# Fitting a minibinder to formylmethanofuran dehydrogenase subunit E

How does a helical binder grip a surface that mixes charged side chains, nonpolar groups and exposed backbone? Any polar group it covers gives up water and needs a new partner. This site on formylmethanofuran dehydrogenase subunit E, from Clostridia, poses that problem to an 86-residue minibinder.

Target sequence: MTDWEKVIAFHGHPCCLLAIGYRATRVALEKLGAGSPGHDLVAVVENRTCAADAVQVMSGCTFGKRNFVYRDNGKYVFTFACMGEQQALRVSLKAGVLSREGDGFVTLMEKVANGLATEEEREEFYHRQEPLMKYILEGPVEEIFEMQVVNLEKSLPELRLQMVTCSRCGEEMMKDHAFFQEGRPVCKDCSA

Starting binder: SERSYYRSAQMLLRRRRRRLRRARRAFRAGRISSREAIREALAVMDSTMMNYKYVKSESPRVGRRIKRRAFRLYRAAKRLAKEAAA

In silico complex, binder last:
């Protein structure tokens, strides 16, 4: 299977946001000289869309490995570094790429994603997404992404696995996630 | 390769069929809401069509081989969406 096929298989379907994450990661790995996904990368994503799935598959950085970092900025920005190095490659989607196939495409995409599109709008979305996705996958990188060398200050957080029991529901939780009420541990759900 | 595209397309069609069957059973049993069932059905519709169009573009021969299954699944998902909206 090609890498793009592996990304599709993980996510469940191709789409232009998935293609953005795929292409951004592929380009970054080529520039970093990192030919295989592995434990020696860090990825920072600034959005929670289909693109983040592609980043995980392509880079081998995953939520569970703690080398896949989410920052809630709502930007199509992806930053990659080799582990232990401070210099990183910041890849950002250029303005206008998502509107390349005409005005209103993002509105159609939102409507489809939220189940608000009419049948005609769904058909229009399928039709317009196809050439856009091909452009993102195969088009000139310099038209699609801007890339910058930046510094990442962080090391990965230490893994902390000590447990305590919630005094209200009886469920165990990691100790550093406990709230303490009247000196007793309470989980987040029980603390509200 | 065309063999690789065919295997991948078949696997994804099987996954979407299972997803649709689970959603339909859950909805009819009252375990999920109409809104949740519609969301699942639309997701299956969209992913099926997008994968079909991708496969057809990359390999027209494989596209022709999976067309009937893809459209059958798309229509089944559309029926669940209509059923749940009623």

All structures and binding effects here are computed, not measured. Each mutant is built on the running best and compared with it, and only improvements carry forward.

## Helix 1 and the nearby helix 2 contacts

The starting binder has no reliably modelled pose, so its Ser8 has no assignable partner. Does leucine in place of Ser8 compromise binding?

Prediction: No, it's an improvement, and becomes the running best. Leu8 rests against target Glu5 and Ala9, probably anchoring helix 1 by burying nonpolar surface that serine cannot cover.

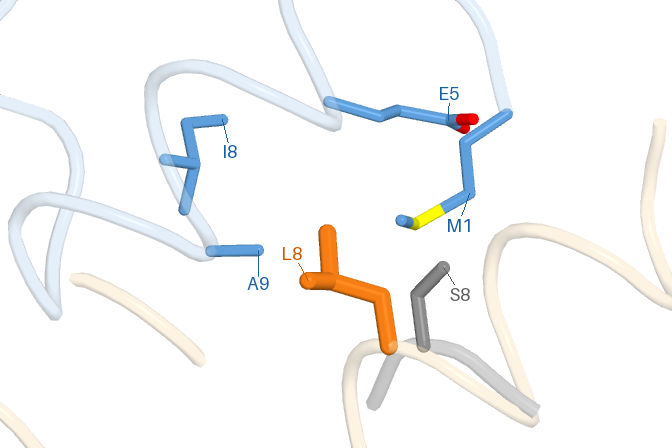
Leucine (orange) in place of Ser8 (gray), with target Glu5, Ile8 and Ala9 in blue. Each close-up shows one of several predicted models, with close polar atoms joined by dashes; the description keeps to bonds found in a majority of the models.

Binder Arg15 hydrogen-bonds to the backbone of target Ala9. True or false: glycine in place of Arg15 makes a weaker binder.

Prediction: False; binding barely shifts. Glycine makes no lasting contact, so that hydrogen bond seems dispensable.

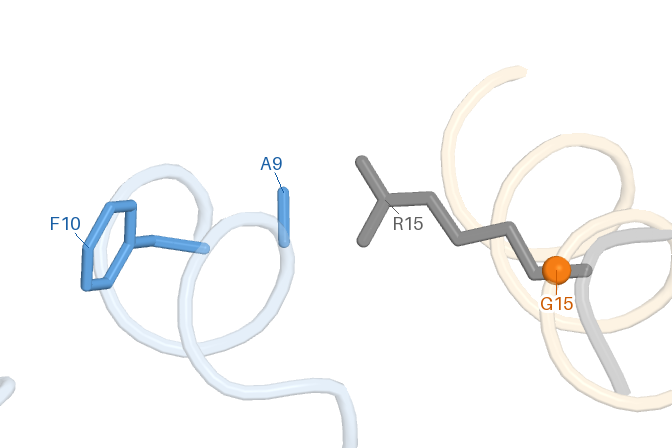
Glycine in place of Arg15, near target Ala9 and Phe10.

Binder Ser4 hydrogen-bonds to target Glu5. Does histidine in place of Ser4 strengthen the binder's hold?

Prediction: No, binding stays roughly where it was. Histidine keeps the bond, which may explain the tie, although binder Tyr5 leaves target Glu5 and binder Leu42 loses its backbone hydrogen bond to target Arg122.

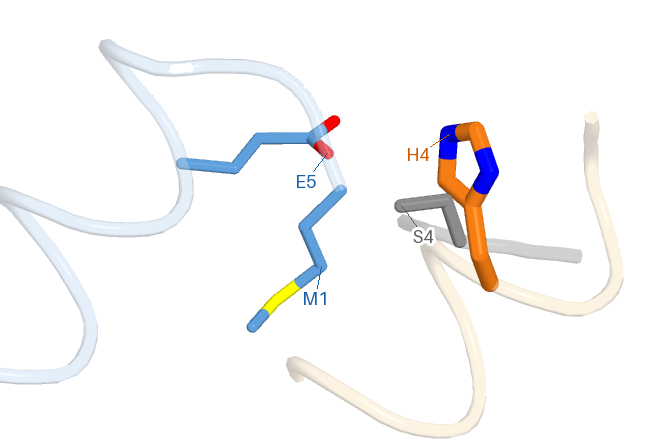
Histidine in place of Ser4, near target Met1 and Glu5.

Binder Arg15 bonds to target Ala9, while Leu42, on helix 2, lies against target Gly115 and Arg122. Do lysine in place of Arg15 and glycine in place of Leu42 compromise binding?

Prediction: No, the mutant matches the running best. The new residues only graze target Ala9 and Arg122, respectively, and binder Asp46 gains contact with target Val112. Neither old side chain appears essential.

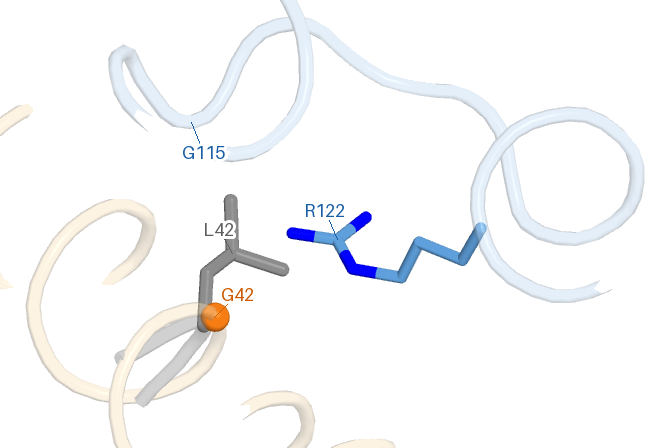
Glycine in place of Leu42, near target Gly115 and Arg122.

Binder Ser4 bonds to target Glu5, and Leu8 covers target Glu5 and Ala9. True or false: arginine in place of Ser4, with serine in place of Leu8, weakens binding.

Prediction: True, it becomes far weaker, with no dependable pose. Losing leucine is the likely cause, since the starting binder also lacks a pose with Ser8, though arginine may contribute.

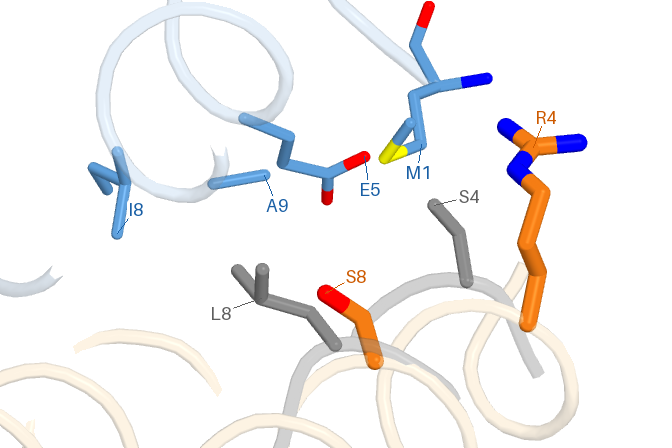
Arginine in place of Ser4 and serine in place of Leu8, near target Met1, Glu5, Ile8 and Ala9.

## Across the three helices

On helix 2, Met50 touches target His13 and Tyr126. Does phenylalanine in place of Met50 strengthen binding?

Prediction: No, it stays about level. The ring adds target Phe125 to those contacts, and binder Tyr54 reaches target Trp4 and Met133. These gains may be offset as binder Asn51 loses target Gly12 and His13, Leu42 loses its backbone bond, and binder Glu58 nears the like-charged target Glu138.

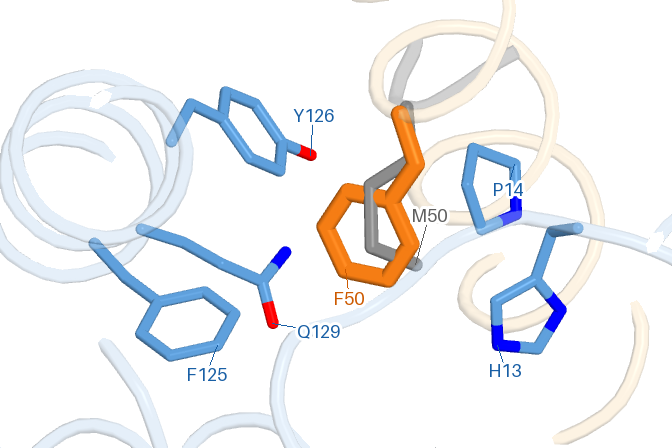
Phenylalanine in place of Met50, near target His13, Phe125 and Tyr126.

Binder Leu8 covers target Glu5 and Ala9, while Lys78, on helix 3, forms a salt bridge with target Glu119. Do arginine in place of Leu8 and histidine in place of Lys78 compromise binding?

Prediction: Yes, severely, and no reliable pose remains. A charge probably suits leucine's spot poorly, but disturbing the salt bridge could also matter.

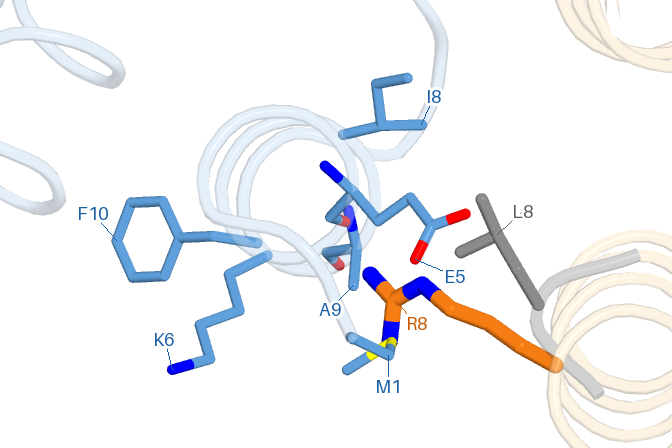
Arginine in place of Leu8, laid onto the earlier design's pose near target Glu5, Lys6 and Ala9.

Binder Met11 touches target Ala9, and binder Asn51 meets target His13 and hydrogen-bonds to the backbone of target Gly12. True or false: leucine in place of both Met11 and Asn51 makes a weaker binder.

Prediction: False; binding hardly moves. Leu11 has no steady partner and Leu51 only brushes target Pro14, suggesting that the old contacts add little.

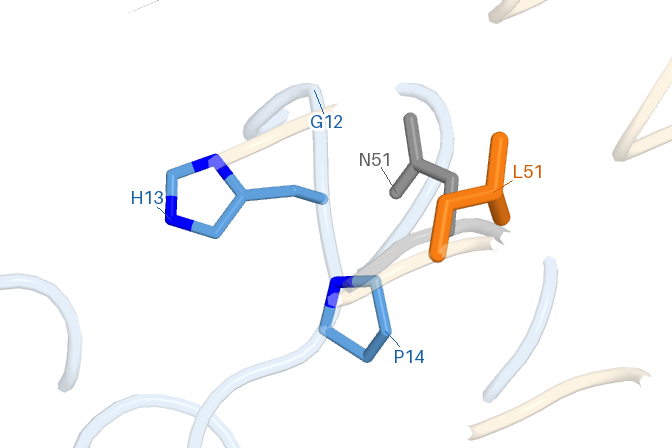
Leucine in place of Asn51, near target Gly12, His13 and Pro14.

Binder Leu8 sits on target Glu5 and Ala9, and Arg16, also on helix 1, hydrogen-bonds to the backbone of target Gly12. Do lysine in place of Leu8 and asparagine in place of Arg16 strengthen the hold?

Prediction: No, binding gets much weaker and the pose becomes uncertain. Asparagine's share is unknown, but serine, arginine and lysine at binder position 8 all accompany this result, pointing to a need for nonpolar bulk.

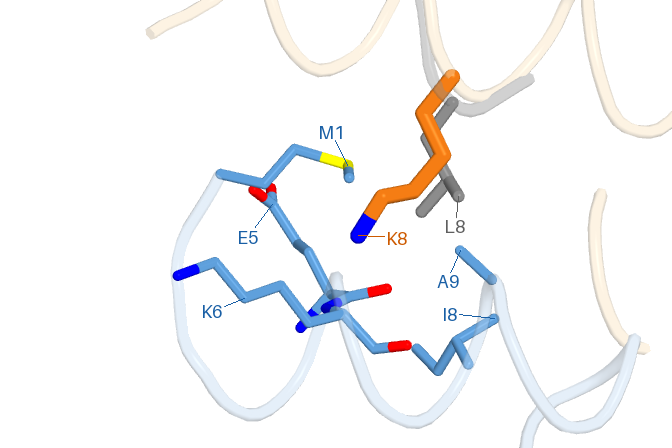
Lysine in place of Leu8, laid onto the earlier design's pose near target Glu5, Lys6 and Ala9.

On helix 2, Asp46 forms a salt bridge with target Arg122, and both touches and hydrogen-bonds to target Tyr126. Does glutamate in place of Asp46 compromise binding?

Prediction: Yes, greatly, leaving no trustworthy pose. The charge is unchanged, so the extra methylene probably pushes the carboxylate out of line with its two partners.

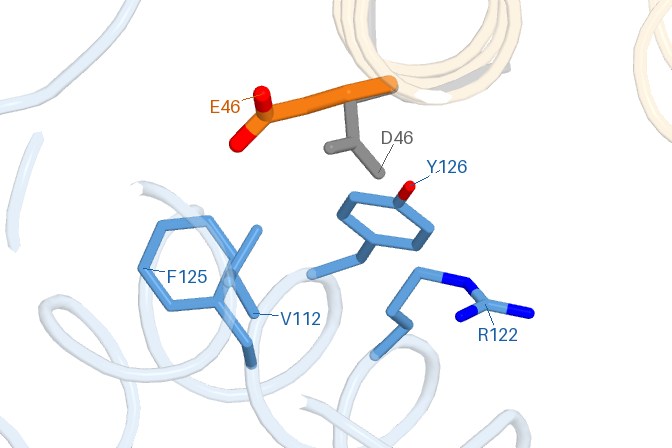
Glutamate in place of Asp46, near target Arg122 and Tyr126.

## Around the target's Gly12–Pro14 loop

Binder Arg16 hydrogen-bonds to the backbone of target Gly12. True or false: tyrosine in place of Arg16 weakens binding.

Prediction: False, it becomes far stronger, and this mutant is the new running best. Tyrosine keeps the bond. Binder Tyr54 gains a hydrogen bond to target Trp4 and contact with target Met133, binder Asn51 releases target Gly12 and His13, and binder Glu58 approaches target Glu138. Similar shifts bring no gain with Phe50, so the contacts alone don't explain this result. Perhaps the stiffer tyrosine makes its bond at a lower cost in flexibility.

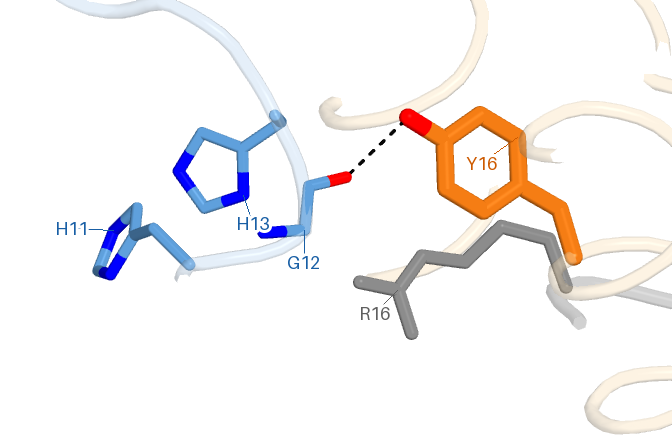
Tyrosine in place of Arg16, near target His11, Gly12 and His13.

On helix 2, Ser47 touches target His13, and Asn51 now just skims target Pro14. Do histidine in place of Ser47 and leucine in place of Asn51 strengthen the hold?

Prediction: Yes, they strengthen binding, and both carry forward. His47 lies against target His13 and hydrogen-bonds to it, Leu51 settles onto target Pro14, and binder Met50 trades target His13 for Phe125. A polar partner for histidine and a nonpolar one for proline plausibly suit this loop, but neither substitution can take sole credit.

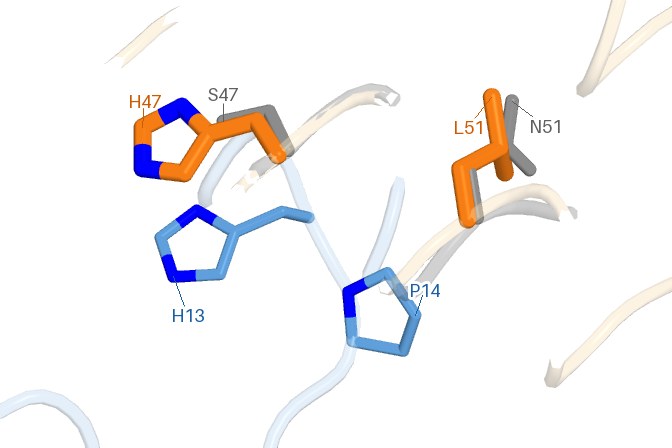
Histidine in place of Ser47 and leucine in place of Asn51, near target His13 and Pro14.

Binder Ser4 bonds to target Glu5, and Met50 rests on target Phe125. Do aspartate in place of Ser4 and arginine in place of Met50 compromise binding?

Prediction: Yes, by a wide margin. Asp4 touches target Met1 but sits near the negative target Glu5. Arg50 contacts target His13, Pro14, Phe125 and Tyr126 and hydrogen-bonds to target Gln129, while binder Leu42 and Leu51 lose their packing against target Arg122 and Pro14. Repulsion, a partly buried positive charge, or both may outweigh the added contacts.

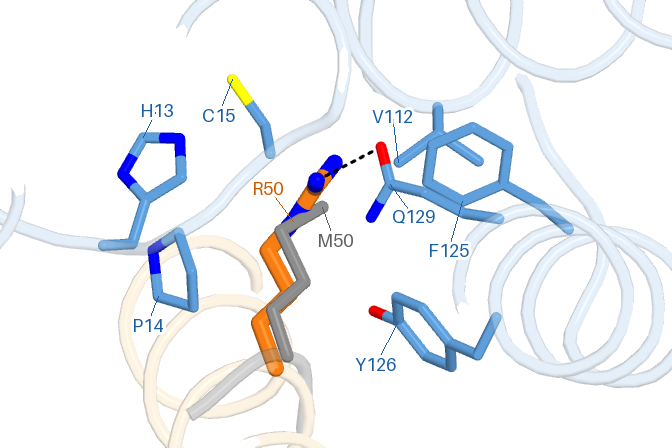
Arginine in place of Met50, near target His13, Pro14, Phe125, Tyr126 and Gln129.

On helix 1, Leu12 lies against target Gly12. True or false: valine in place of Leu12 makes a weaker binder.

Prediction: True, much weaker. Valine scarcely reaches the glycine. Since glycine offers no side chain, the binder probably needs leucine's length to close the gap.

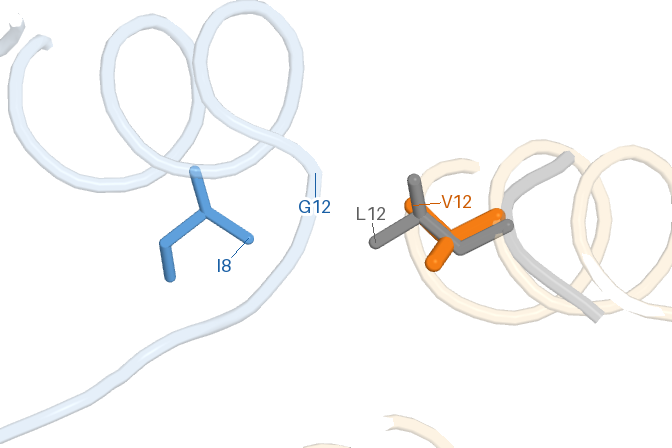
Valine in place of Leu12, near target Ile8 and Gly12.

Binder His47 touches and hydrogen-bonds to target His13. Does asparagine in place of His47 strengthen binding?

Prediction: No, it is about the same, so His47 stays. Asparagine preserves both interactions, and binder Met50 regains target His13. Hydrogen bonding seems to matter more here than having a ring.

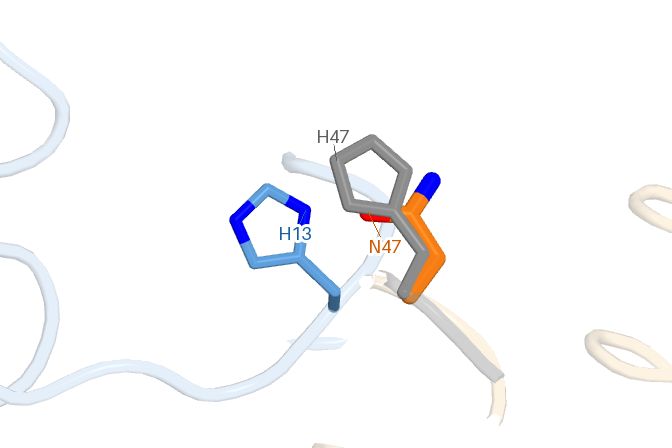
Asparagine in place of His47, near target His13.

Binder Leu13, on helix 1, has no steady target partner, and Met50 touches target Phe125. Do glutamine in place of Leu13 and tyrosine in place of Met50 compromise binding?

Prediction: No, the pair is an improvement and is kept. Gln13 also lacks a steady partner, while Tyr50 nestles among target His13, Pro14, Phe125 and Tyr126. A neutral ring among rings is a plausible reason. However, phenylalanine only ties in an earlier background, and glutamine's effect is not separated out.

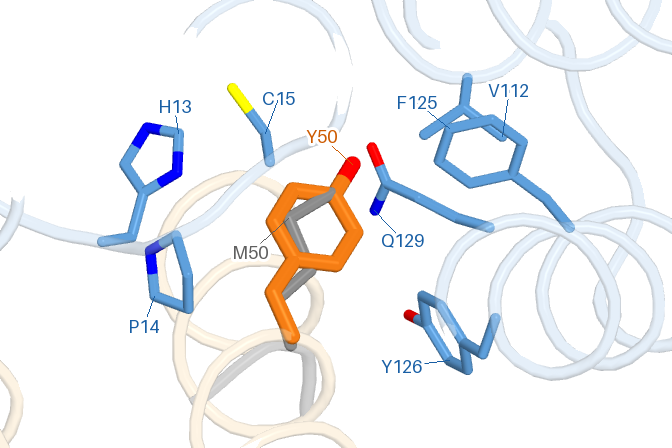
Tyrosine in place of Met50, near target His13, Pro14, Phe125 and Tyr126.

## The whole interface

This last mutant is the overall best, predicted to bind far better than the start and with a confidently modelled interface.

Final binder: SERSYYRLAQMLQRRYRRRLRRARRAFRAGRISSREAIREALAVMDHTMYLYKYVKSESPRVGRRIKRRAFRLYRAAKRLAKEAAA

It carries forward Leu8, Gln13, Tyr16, His47, Tyr50 and Leu51.

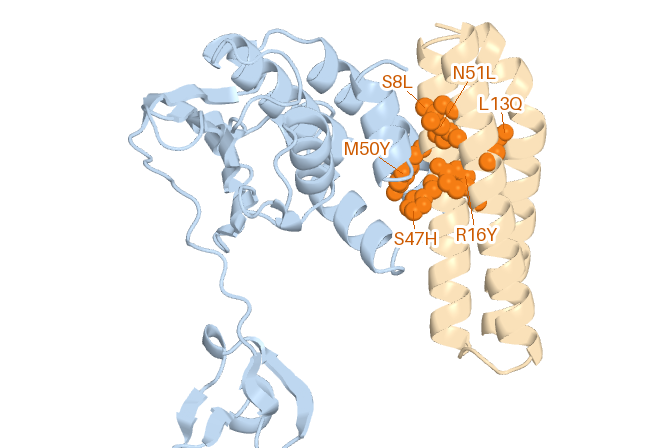
The final complex, with the target pale blue, the binder pale orange and side chains that differ from the start as orange spheres.

On binder helix 1, the predictions favor leucine at position 8 against target Glu5, Ile8 and Ala9, leucine at 12 to reach target Gly12, and tyrosine at 16 to bond with that glycine's backbone. On helix 2, they favor aspartate at 46 for target Arg122 and Tyr126. Paired substitutions give more tentative support to a hydrogen-bonding residue at 47, tyrosine at 50 and leucine at 51. Binder positions 11, 15 and 42 appear tolerant.

The predictions argue against shortening Leu12 or lengthening Asp46, however conservative those substitutions look. They also disfavor serine at position 8 and, on the evidence of double mutants, a positive charge at 8 or 50 and a negative one at 4, beside target Glu5.